Interviewer: The target is a TlpA family protein disulfide reductase from an uncultured Campylobacter species, possibly just one domain: ERTLKIEGNDKPLVLFFYTSGCGACKAQVPALNELQASGNALVIGVLGDGKGLEADAAVAREKGIKFPSVSGANSVKYFETIVGGIFGTPTSVIYDKNGKAVKKLIGLYPKSAFETQLKLMN

The starting binder is a nanobody, numbered sequentially rather than by an antibody scheme: QVQLVESGGGLVQAGGSLRLSCAASGFTFRLSGFHWYRQAPGKEREWVAAIFILFGLTHYADSVKGRFTISRDNAKNTVYLQMNSLKPEDTAVYYCNVELLFLAEAQYDYWGQGTQVTVSS

Folding the sequences together gives this model.
């Protein structure tokens, strides 16, 4: 998988891949909101089946997402390619502060699974 | 309010270069994906290049890869498109478009007014 370094960022990154009709994705959101709010990682969502910005914002609101997301087709394609493909949602890809992918979590996980990975990076 | 102002278009001989600018205001520049599109007379608008400001990551249409470079100046909230080795088929109105990384409150797809690029043979 490719390195994904953020200029000026010294925090781990979590890319959260989801789709509009995905119940397990909605269930994952509270843990990721808490992770983002703690300041220990940057969380960015990637909505794989976007239908336009207004509709996509409504999906994010319905799922309770409080972290930034992208949904433009060219943007989504790029992110899916970087992580080596997405074959099911939810999928979370965790990058360390140096931009190396360290874990791909396929499916629904408790917040502690993310926190364990972040602690191993220190 | 969001504003995108393109500049830098003009008339240039084939093989020449131009640099387009897109000055942005009214939103969080760092959390944005910027796109350049172009539309030639009688054709549909086509995507040209993108940059995600947060990552500095760039992506190009095959037709411009190796000739065009998209870049940013975070201090000036500006995105650039350096166009080298221009061909008559690059003649079009070029549009800057911003895809905001949406937060659950609101997200908008904003476009500039366009800048004309004309490449003469």
């Amino acid at each position: 998988e490719r390195t994904l370094k953020i200029e000026g960022n010294d925090k781990p990154l979590v890319l959260f891949f989801y789709t509009s009709g995905c119940g397990a994705c909605k269930a994952q959101v509270p843990a990721l909101n808490e992770l983002q709010a703690s300041g220990n990682a940057l969380v960015i969502g990637v909505l794989g089946d976007g239908k336009g910005l207004e509709a996509d914002a409504a999906v994010a609101r319905e799922k309770g997402i409080k972290f930034p997301s992208v949904s433009g087709a060219n943007s989504v394609k790029y992110f899916e390619t970087i992580v080596g493909g997405i074959f099911g949602t939810p999928t979370s890809v965790i990058y360390d502060k140096n931009g190396k992918a360290v874990k791909k979590l396929i499916g629904l996980y408790p917040k502690s699974a993310f926190e364990t990975q972040l602690k191993l990076m220190n | 309010q969001v504003q995108l102002v393109e500049s830098g278009g003009g008339l240039v001989q084939a093989g020449g270069s131009l640099r387009l600018s897109c000055a942005a205001s009214g939103f969080t520049f760092r959390l944005s994906g910027f796109h350049w599109y172009r539309q030639a007379p009688g054709k549909e608008r086509e995507w040209v290049a993108a940059i995600f400001i947060l990552f500095g990551l760039t992506h190009y249409a095959d037709s411009v890869k190796g000739r065009f470079t998209i870049s940013r100046d975070n201090a000036k909230n500006t995105v650039y498109l350096q166009m080298n080795s221009l061909k008559p088929e690059d003649t079009a109105v070029y549009y800057c478009n911003v895809e905001l990384l949406f937060l659950a409150e609101a997200q908008y797809d904003y476009w500039g007014q366009g800048t004309q690029v004309t490449v003469s043979s």

Where does it sit?

Designer: Its CDR2 loop lies against a hydrophobic patch that includes target Leu4, Ile6, Ile44 and Phe79. CDR3 follows the target loop from Pro68 to Gly72 and reaches the helix bearing Asp56 and Arg61. None of these binders has been made or tested, so every structure and binding effect here is a prediction.

Interviewer: In what direction, if any, would F52E/L103F move binding?

Designer: Downward, by prediction, and the variant has no reliable pose. In the starting binder, Phe52 of CDR2 rests on target Val70, Ser75 and Phe79, and Leu103 of CDR3 on target Phe67 and Pro68. Burying a glutamate may be costly, but either edit could be responsible.

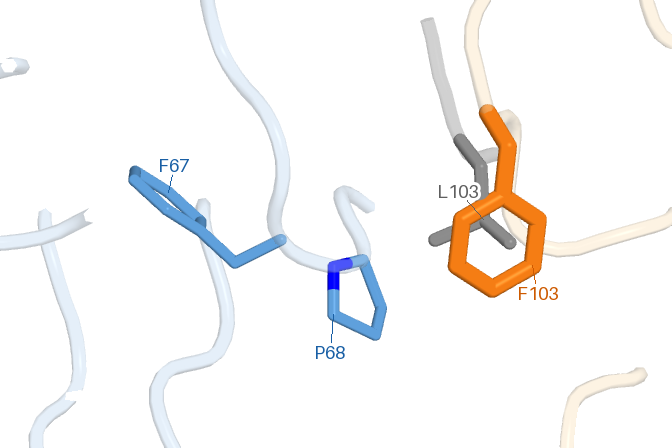
L103F beside target Phe67 and Pro68, with the old side chain gray, the new one orange and target residues blue. Each close-up shows one of several predicted models, with close polar atoms joined by dashes; the text goes by what most predictions agree on, which may be fewer bonds.

Interviewer: Does H35L/L57V represent an improvement?

Designer: No, a predicted regression. Binder His35 in CDR1 only grazes target Ser75, while Leu57 in CDR2 meets target Leu4 and Tyr78. The edits remove a polar ring and shorten a side chain, but without a dependable pose I can't say which matters.

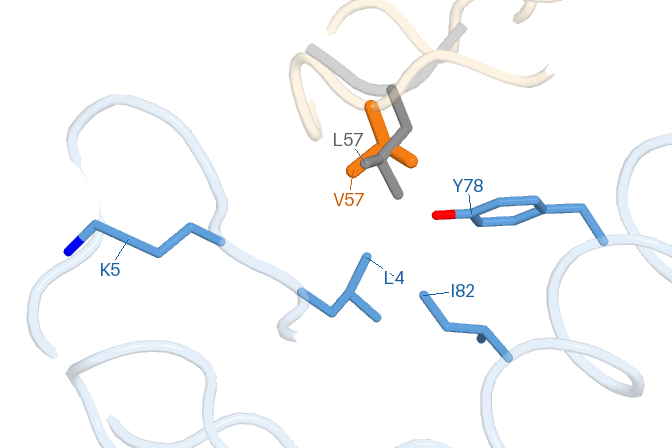
L57V near target Leu4, Tyr78 and Ile82.

Interviewer: Would R30K/F55I hurt how the binder sticks?

Designer: Yes, it's predicted to hurt, and the placement becomes uncertain. Binder Arg30 in CDR1 skims the target loop around Glu7, and lysine keeps its charge. Phe55 in CDR2 nestles among target Leu4, Ile6, Leu13, Ile44 and Phe79, a pocket that isoleucine may underfill.

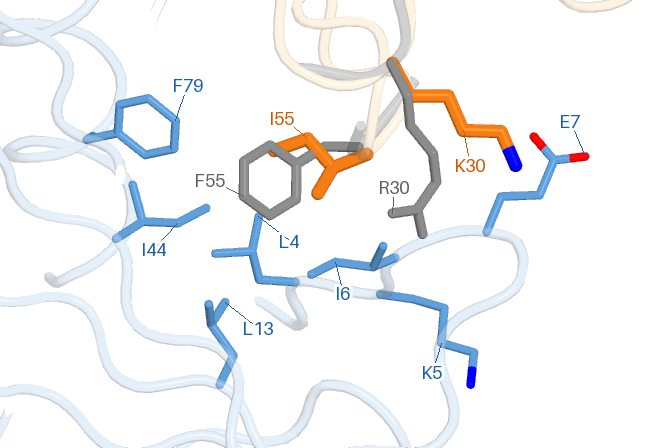
R30K/F55I laid onto the earlier pose, near target Ile6, Glu7 and Phe79.

Interviewer: Which way would F55L/L100A move binding?

Designer: Downward in the model, with no trustworthy pose. Binder Leu100 in CDR3 hardly reaches target Ser69, so suspicion falls on the lost ring at 55, though alanine could also alter the loop's shape.

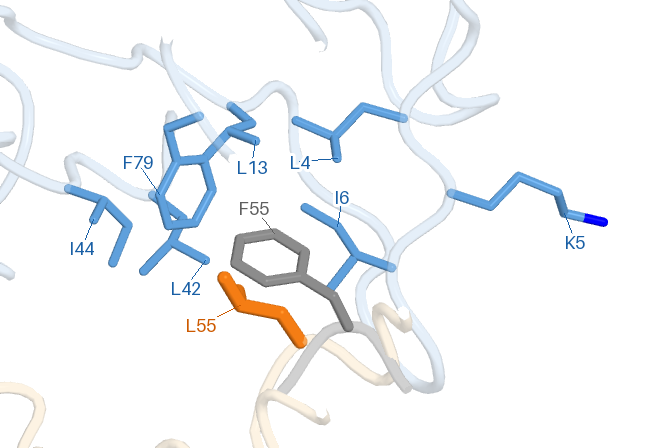
F55L among target Leu4, Ile6, Leu13, Ile44 and Phe79.

Interviewer: Is L57K/Y108E an improvement?

Designer: No, a computed regression. Lysine brings a charge to where binder Leu57 meets target Leu4 and Tyr78, and glutamate brings another to CDR3, where Tyr108 brushes target Leu53. Neither has an obvious partner there, but the pose is too uncertain to confirm that explanation.

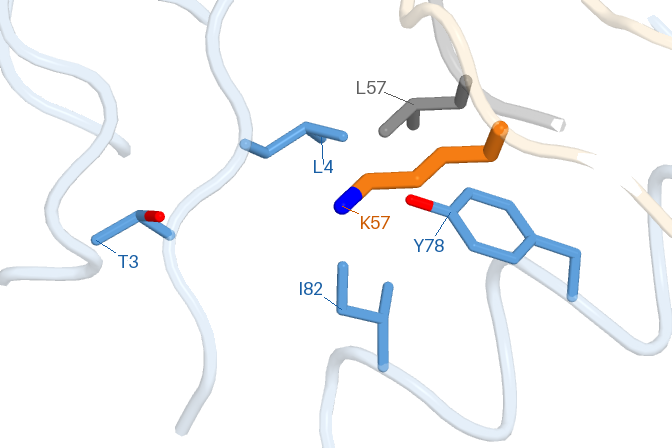
L57K near target Leu4, Tyr78 and Ile82.

Interviewer: Would L101V/L103N hurt?

Designer: Yes, it's expected to, and no clear pose emerges. In CDR3, Leu101 covers target Pro68 and Val70, and Leu103 covers target Phe67 and Pro68. Shortening one and making the other polar plausibly weakens the hold on that loop.

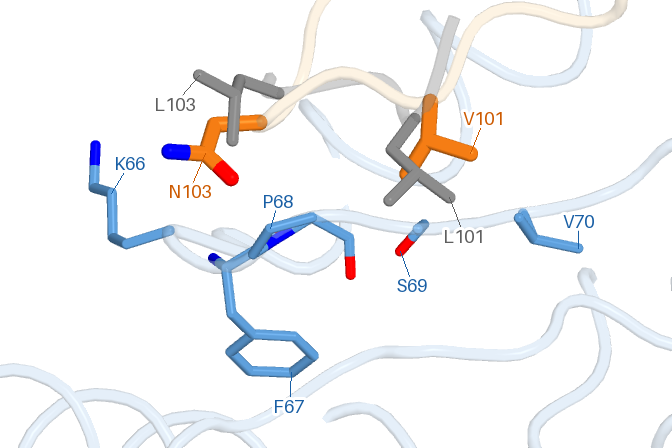
L101V/L103N along target Phe67, Pro68 and Val70.

Interviewer: Where would L54R/Y108W take binding?

Designer: Downward, the prediction says, without settling on a pose. Binder Leu54 in CDR2 leans on target Ile6, which may suit a hydrocarbon better than charged arginine. Tryptophan also adds bulk at 108, on the fringe of the interface.

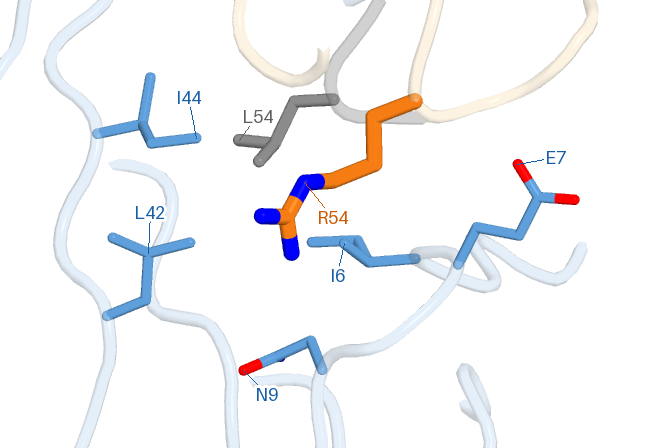
L54R near target Ile6, Glu7 and Leu42.

Interviewer: Does F55Q/E99Y improve on the running best?

Designer: No, it's a modelled regression with an unreliable pose. Glutamine offers a polar amide to the greasy pocket around binder Phe55. Glu99 in CDR3 hydrogen-bonds to target Ser75 and the backbone of Ser71 and Gly72, an arrangement tyrosine is unlikely to reproduce. Either loss might suffice.

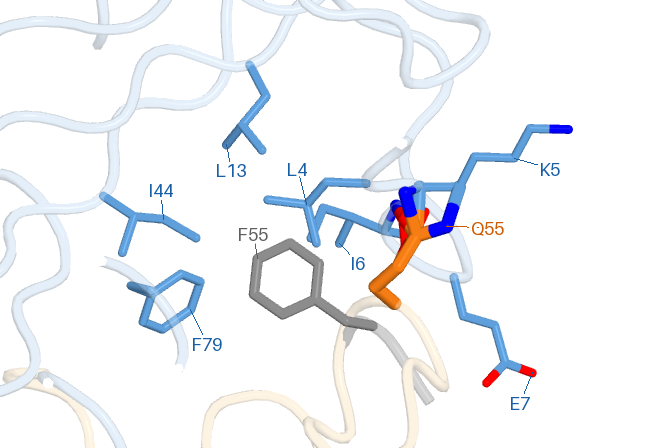
F55Q among target Leu4, Ile6, Leu13 and Phe79.

Interviewer: Would L57Y/L100E hurt binding?

Designer: Yes, it's predicted to. Tyrosine may crowd the spot binder Leu57 occupies by target Leu4 and Tyr78, while glutamate puts a charge near target Ser69. With no convincing pose, the cause stays open.

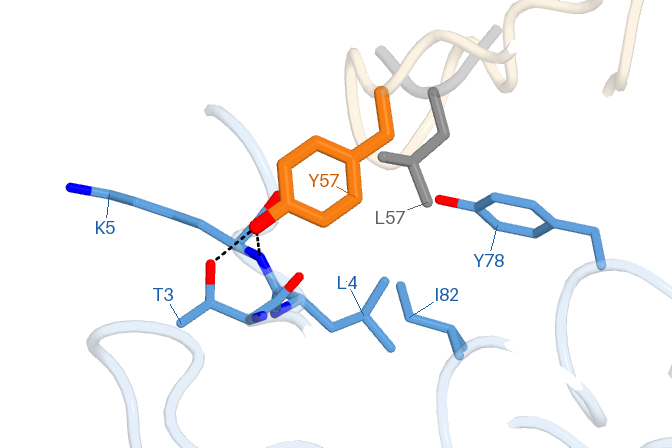
L57Y beside target Leu4, Tyr78 and Ile82.

Interviewer: In what direction would F52M/E105T move it?

Designer: Downward, as computed, and the binder can't be placed reliably. Methionine is hydrophobic but lacks the flat face that binder Phe52 presents to target Val70, Ser75 and Phe79. Glu105 in CDR3 only grazes target Arg61, though losing its opposite charge could also count.

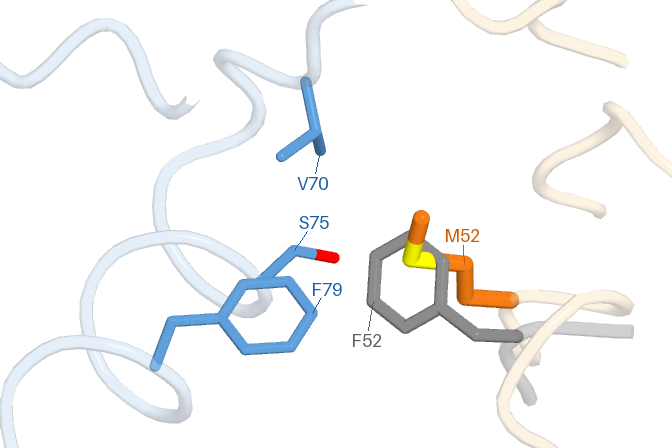
F52M beside target Val70, Ser75 and Phe79.

Interviewer: Is F52L/T58V an improvement?

Designer: No, a predicted regression, again with an uncertain pose. Binder Thr58 in CDR2 scarcely meets target Tyr78, and valine is similar in shape. Glutamate, methionine and leucine at 52 all accompany losses, which suggests the ring matters, although none appears alone.

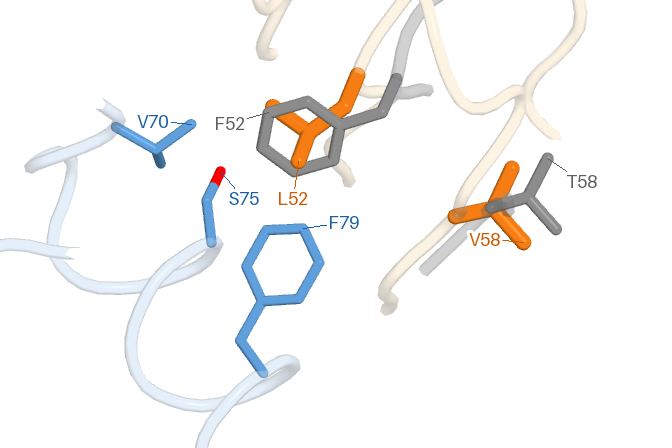
F52L/T58V, with target Val70, Ser75 and Phe79.

Interviewer: Would F55L/L101I hurt?

Designer: Yes, in the model, which finds no firm pose. Both side chains stay hydrophobic, so shape may be the issue. Binder position 55 loses its ring by target Phe79, and isoleucine at 101 branches closer to the backbone than the leucine covering target Pro68 and Val70.

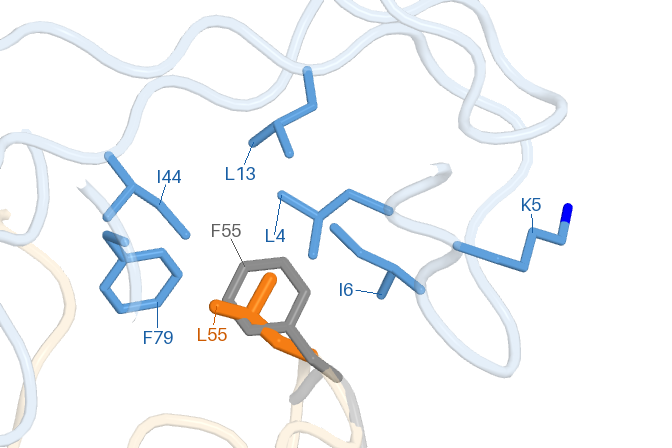
F55L laid onto the earlier pose, among target Leu4, Ile6, Ile44 and Phe79.

Interviewer: Which way would F102Y/L103G move binding?

Designer: Neither way; predicted binding stays about put. In CDR3, Tyr102 keeps phenylalanine's contacts with target Asp56, Ala60 and Ser69 through Ser71, including a backbone hydrogen bond with Ser69, and adds Ala57. Gly103 gives up leucine's packing on target Phe67 and Pro68, and binder Gln107 leaves target Leu53. Gains and losses may cancel. The starting design remains the running best.

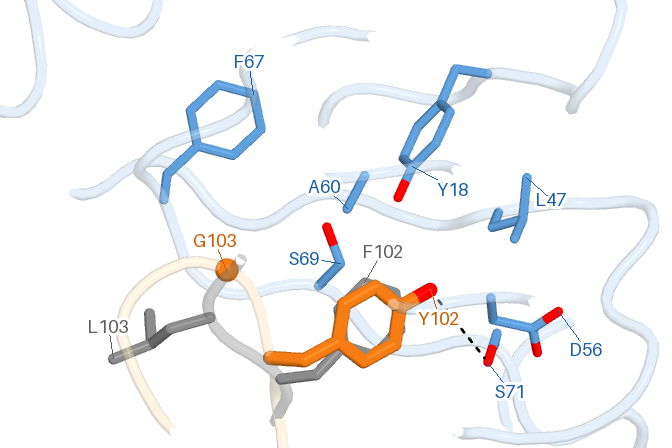
F102Y/L103G near target Asp56, Ala60, Phe67 and Ser69.

Interviewer: Does L54I/L101F represent an improvement?

Designer: Yes, a predicted improvement, and both edits carry forward. Binder Ile54 rests on target Ile6 as leucine does. Phe101 keeps target Pro68 and Val70 and extends to Ile44, which binder Phe55 relinquishes. Binder His35 also gains a hydrogen bond to target Ser75. The larger ring probably fills the hydrophobic surface better, though its share can't be separated from that of Ile54.

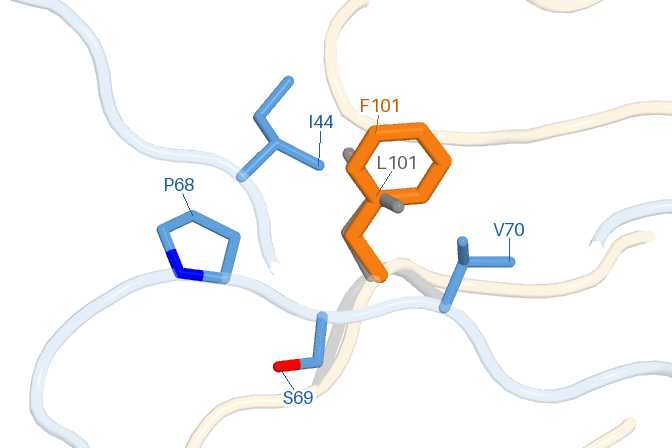
L101F beside target Ile44, Pro68 and Val70.

Interviewer: Would F101I/A104P hurt the running best?

Designer: Yes, it's predicted to hurt. Binder Ile101 abandons target Ile44, Pro68 and Val70 for Asp56 and Ser69, making a backbone hydrogen bond with the latter. Neighboring Phe102 shifts from target Asp56 and Ala57 to Pro68. Further along CDR3, Ala104 has a backbone hydrogen bond to target Arg61, whereas Pro104 hardly reaches that residue. Proline's rigidity and the missing ring could both displace the loop.

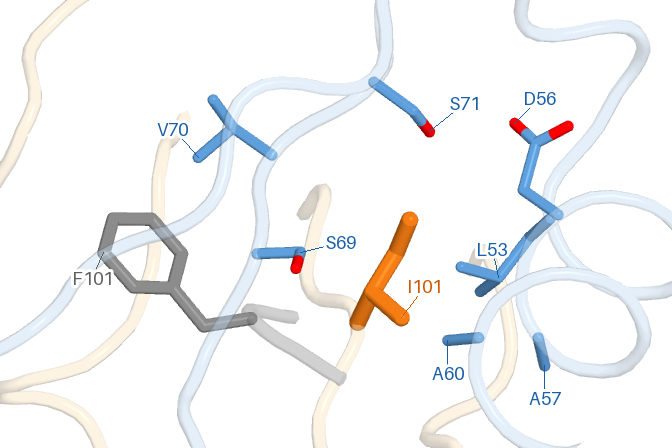
F101I, with the old binder laid onto the new pose, near target Asp56, Ser69 and Val70.

Interviewer: In what direction would H59Y/A104S move binding?

Designer: Upward, by prediction, so both edits join the running best. In CDR2, Tyr59 keeps histidine's contact with target Tyr78 and adds Thr81. Ser104 preserves alanine's packing and backbone hydrogen bond with target Arg61, and binder Phe55 regains target Ile44. Tyrosine's longer reach may help, but neither edit is isolated.

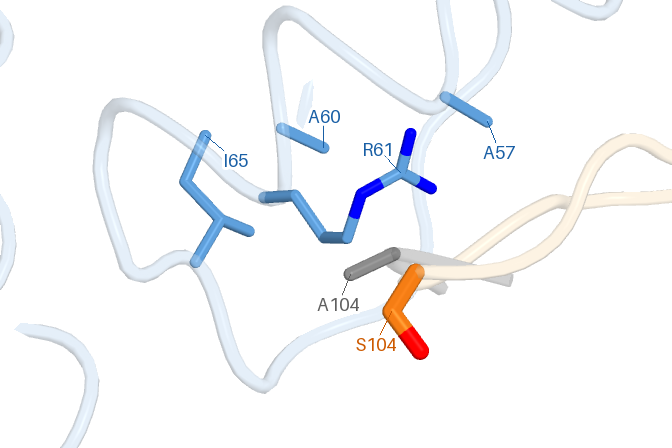
A104S near target Ala60, Arg61 and Ile65.

Interviewer: Is L57S/F102N an improvement?

Designer: Yes, a large predicted improvement, and both edits are kept. In the design they modify, binder Leu57 touches target Leu4 and Ile82 and has a backbone hydrogen bond to Tyr78. Ser57 drops that packing but still hydrogen-bonds to Tyr78. Asn102 gives up phenylalanine's broad contact around target Asp56 and Ala60, and only brushes Ser69.

Its neighbors take over. Binder Phe101 gains a backbone hydrogen bond with target Ser69 while leaving Pro68, and Leu103 moves from target Lys66 onto Leu47 and Asp56. Binder Phe52 loses target Val70. I infer that CDR3 settles into a better fit, but the contacts alone don't explain so large a gain or assign it to one edit.

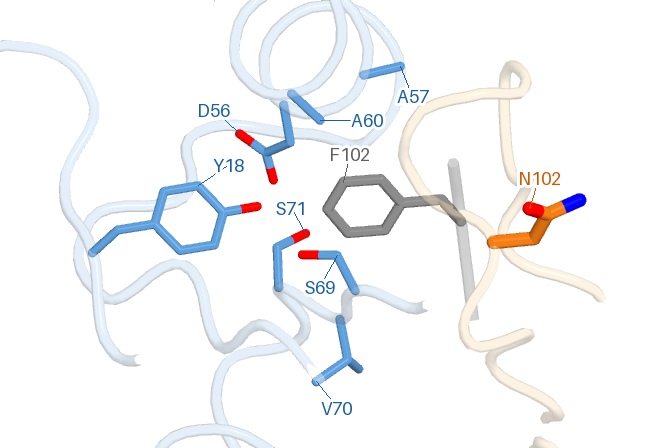
F102N near target Asp56, Ala60, Ser69 and Ser71.

Interviewer: Would F55I/F101V hurt?

Designer: Yes, it's predicted to hurt badly, leaving no credible pose. Binder Phe55 and Phe101 now both touch target Ile44 and Phe79, with Phe55 also reaching Leu4, Ile6 and Leu13, and Phe101 reaching Val70. Two smaller, branched side chains probably leave this shared patch underfilled.

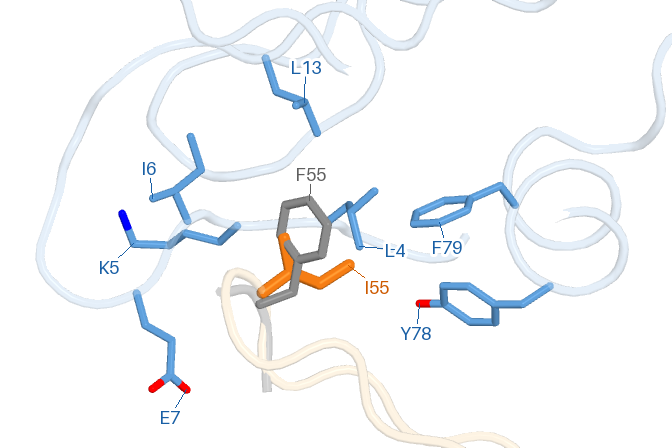
F55I laid onto the earlier pose, among target Leu4, Ile6, Leu13 and Phe79.

Interviewer: Which design comes out best overall?

Designer: The one carrying L54I/L57S/H59Y/L101F/F102N/A104S. It has a confidently modelled interface and is predicted to bind far better than the start: QVQLVESGGGLVQAGGSLRLSCAASGFTFRLSGFHWYRQAPGKEREWVAAIFIIFGSTYYADSVKGRFTISRDNAKNTVYLQMNSLKPEDTAVYYCNVELFNLSEAQYDYWGQGTQVTVSS

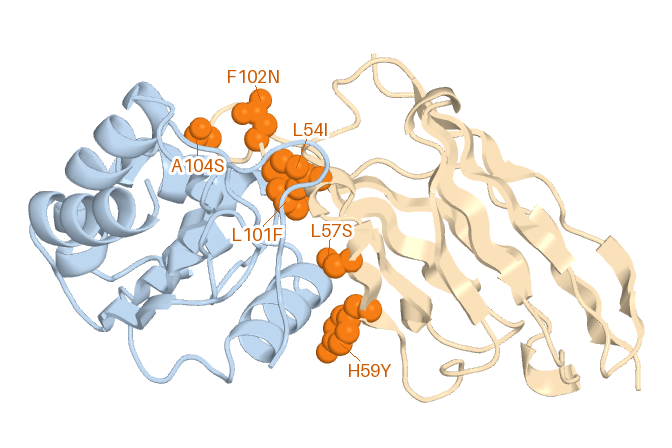
The whole final complex, with the target pale blue, the binder pale orange and side chains that differ from the start as orange spheres.

Interviewer: What does this target want from a binder?

Designer: The predictions favor phenylalanines at binder positions 52, 55 and 101, gathered around target Phe79, with the latter two sharing Ile44. Beside them, hydrophobic Ile54 covers target Ile6. In CDR3, they favor asparagine at 102 with leucine at 103, letting the backbones of 101 and 103 pair with target Ser69 while Leu103 reaches target Leu47 and the Asp56 helix.

Around that core, the models favor polar partners. Binder Glu99 bonds to target Ser75 and the Ser71 and Gly72 backbone, His35 to target Ser75, and Ser104 to target Arg61 and the Ile65 backbone. Framework Arg72 forms a salt bridge with target Glu7. Small, polar Ser57 and aromatic Tyr59 share target Tyr78.

The predictions argue against replacing the three rings, even with other hydrophobic side chains, and against charge at 52, 54 or 57 and proline at 104. Since every edit comes paired, these preferences are inferences, firmest at 52, 55 and 101, where several different replacements point the same way.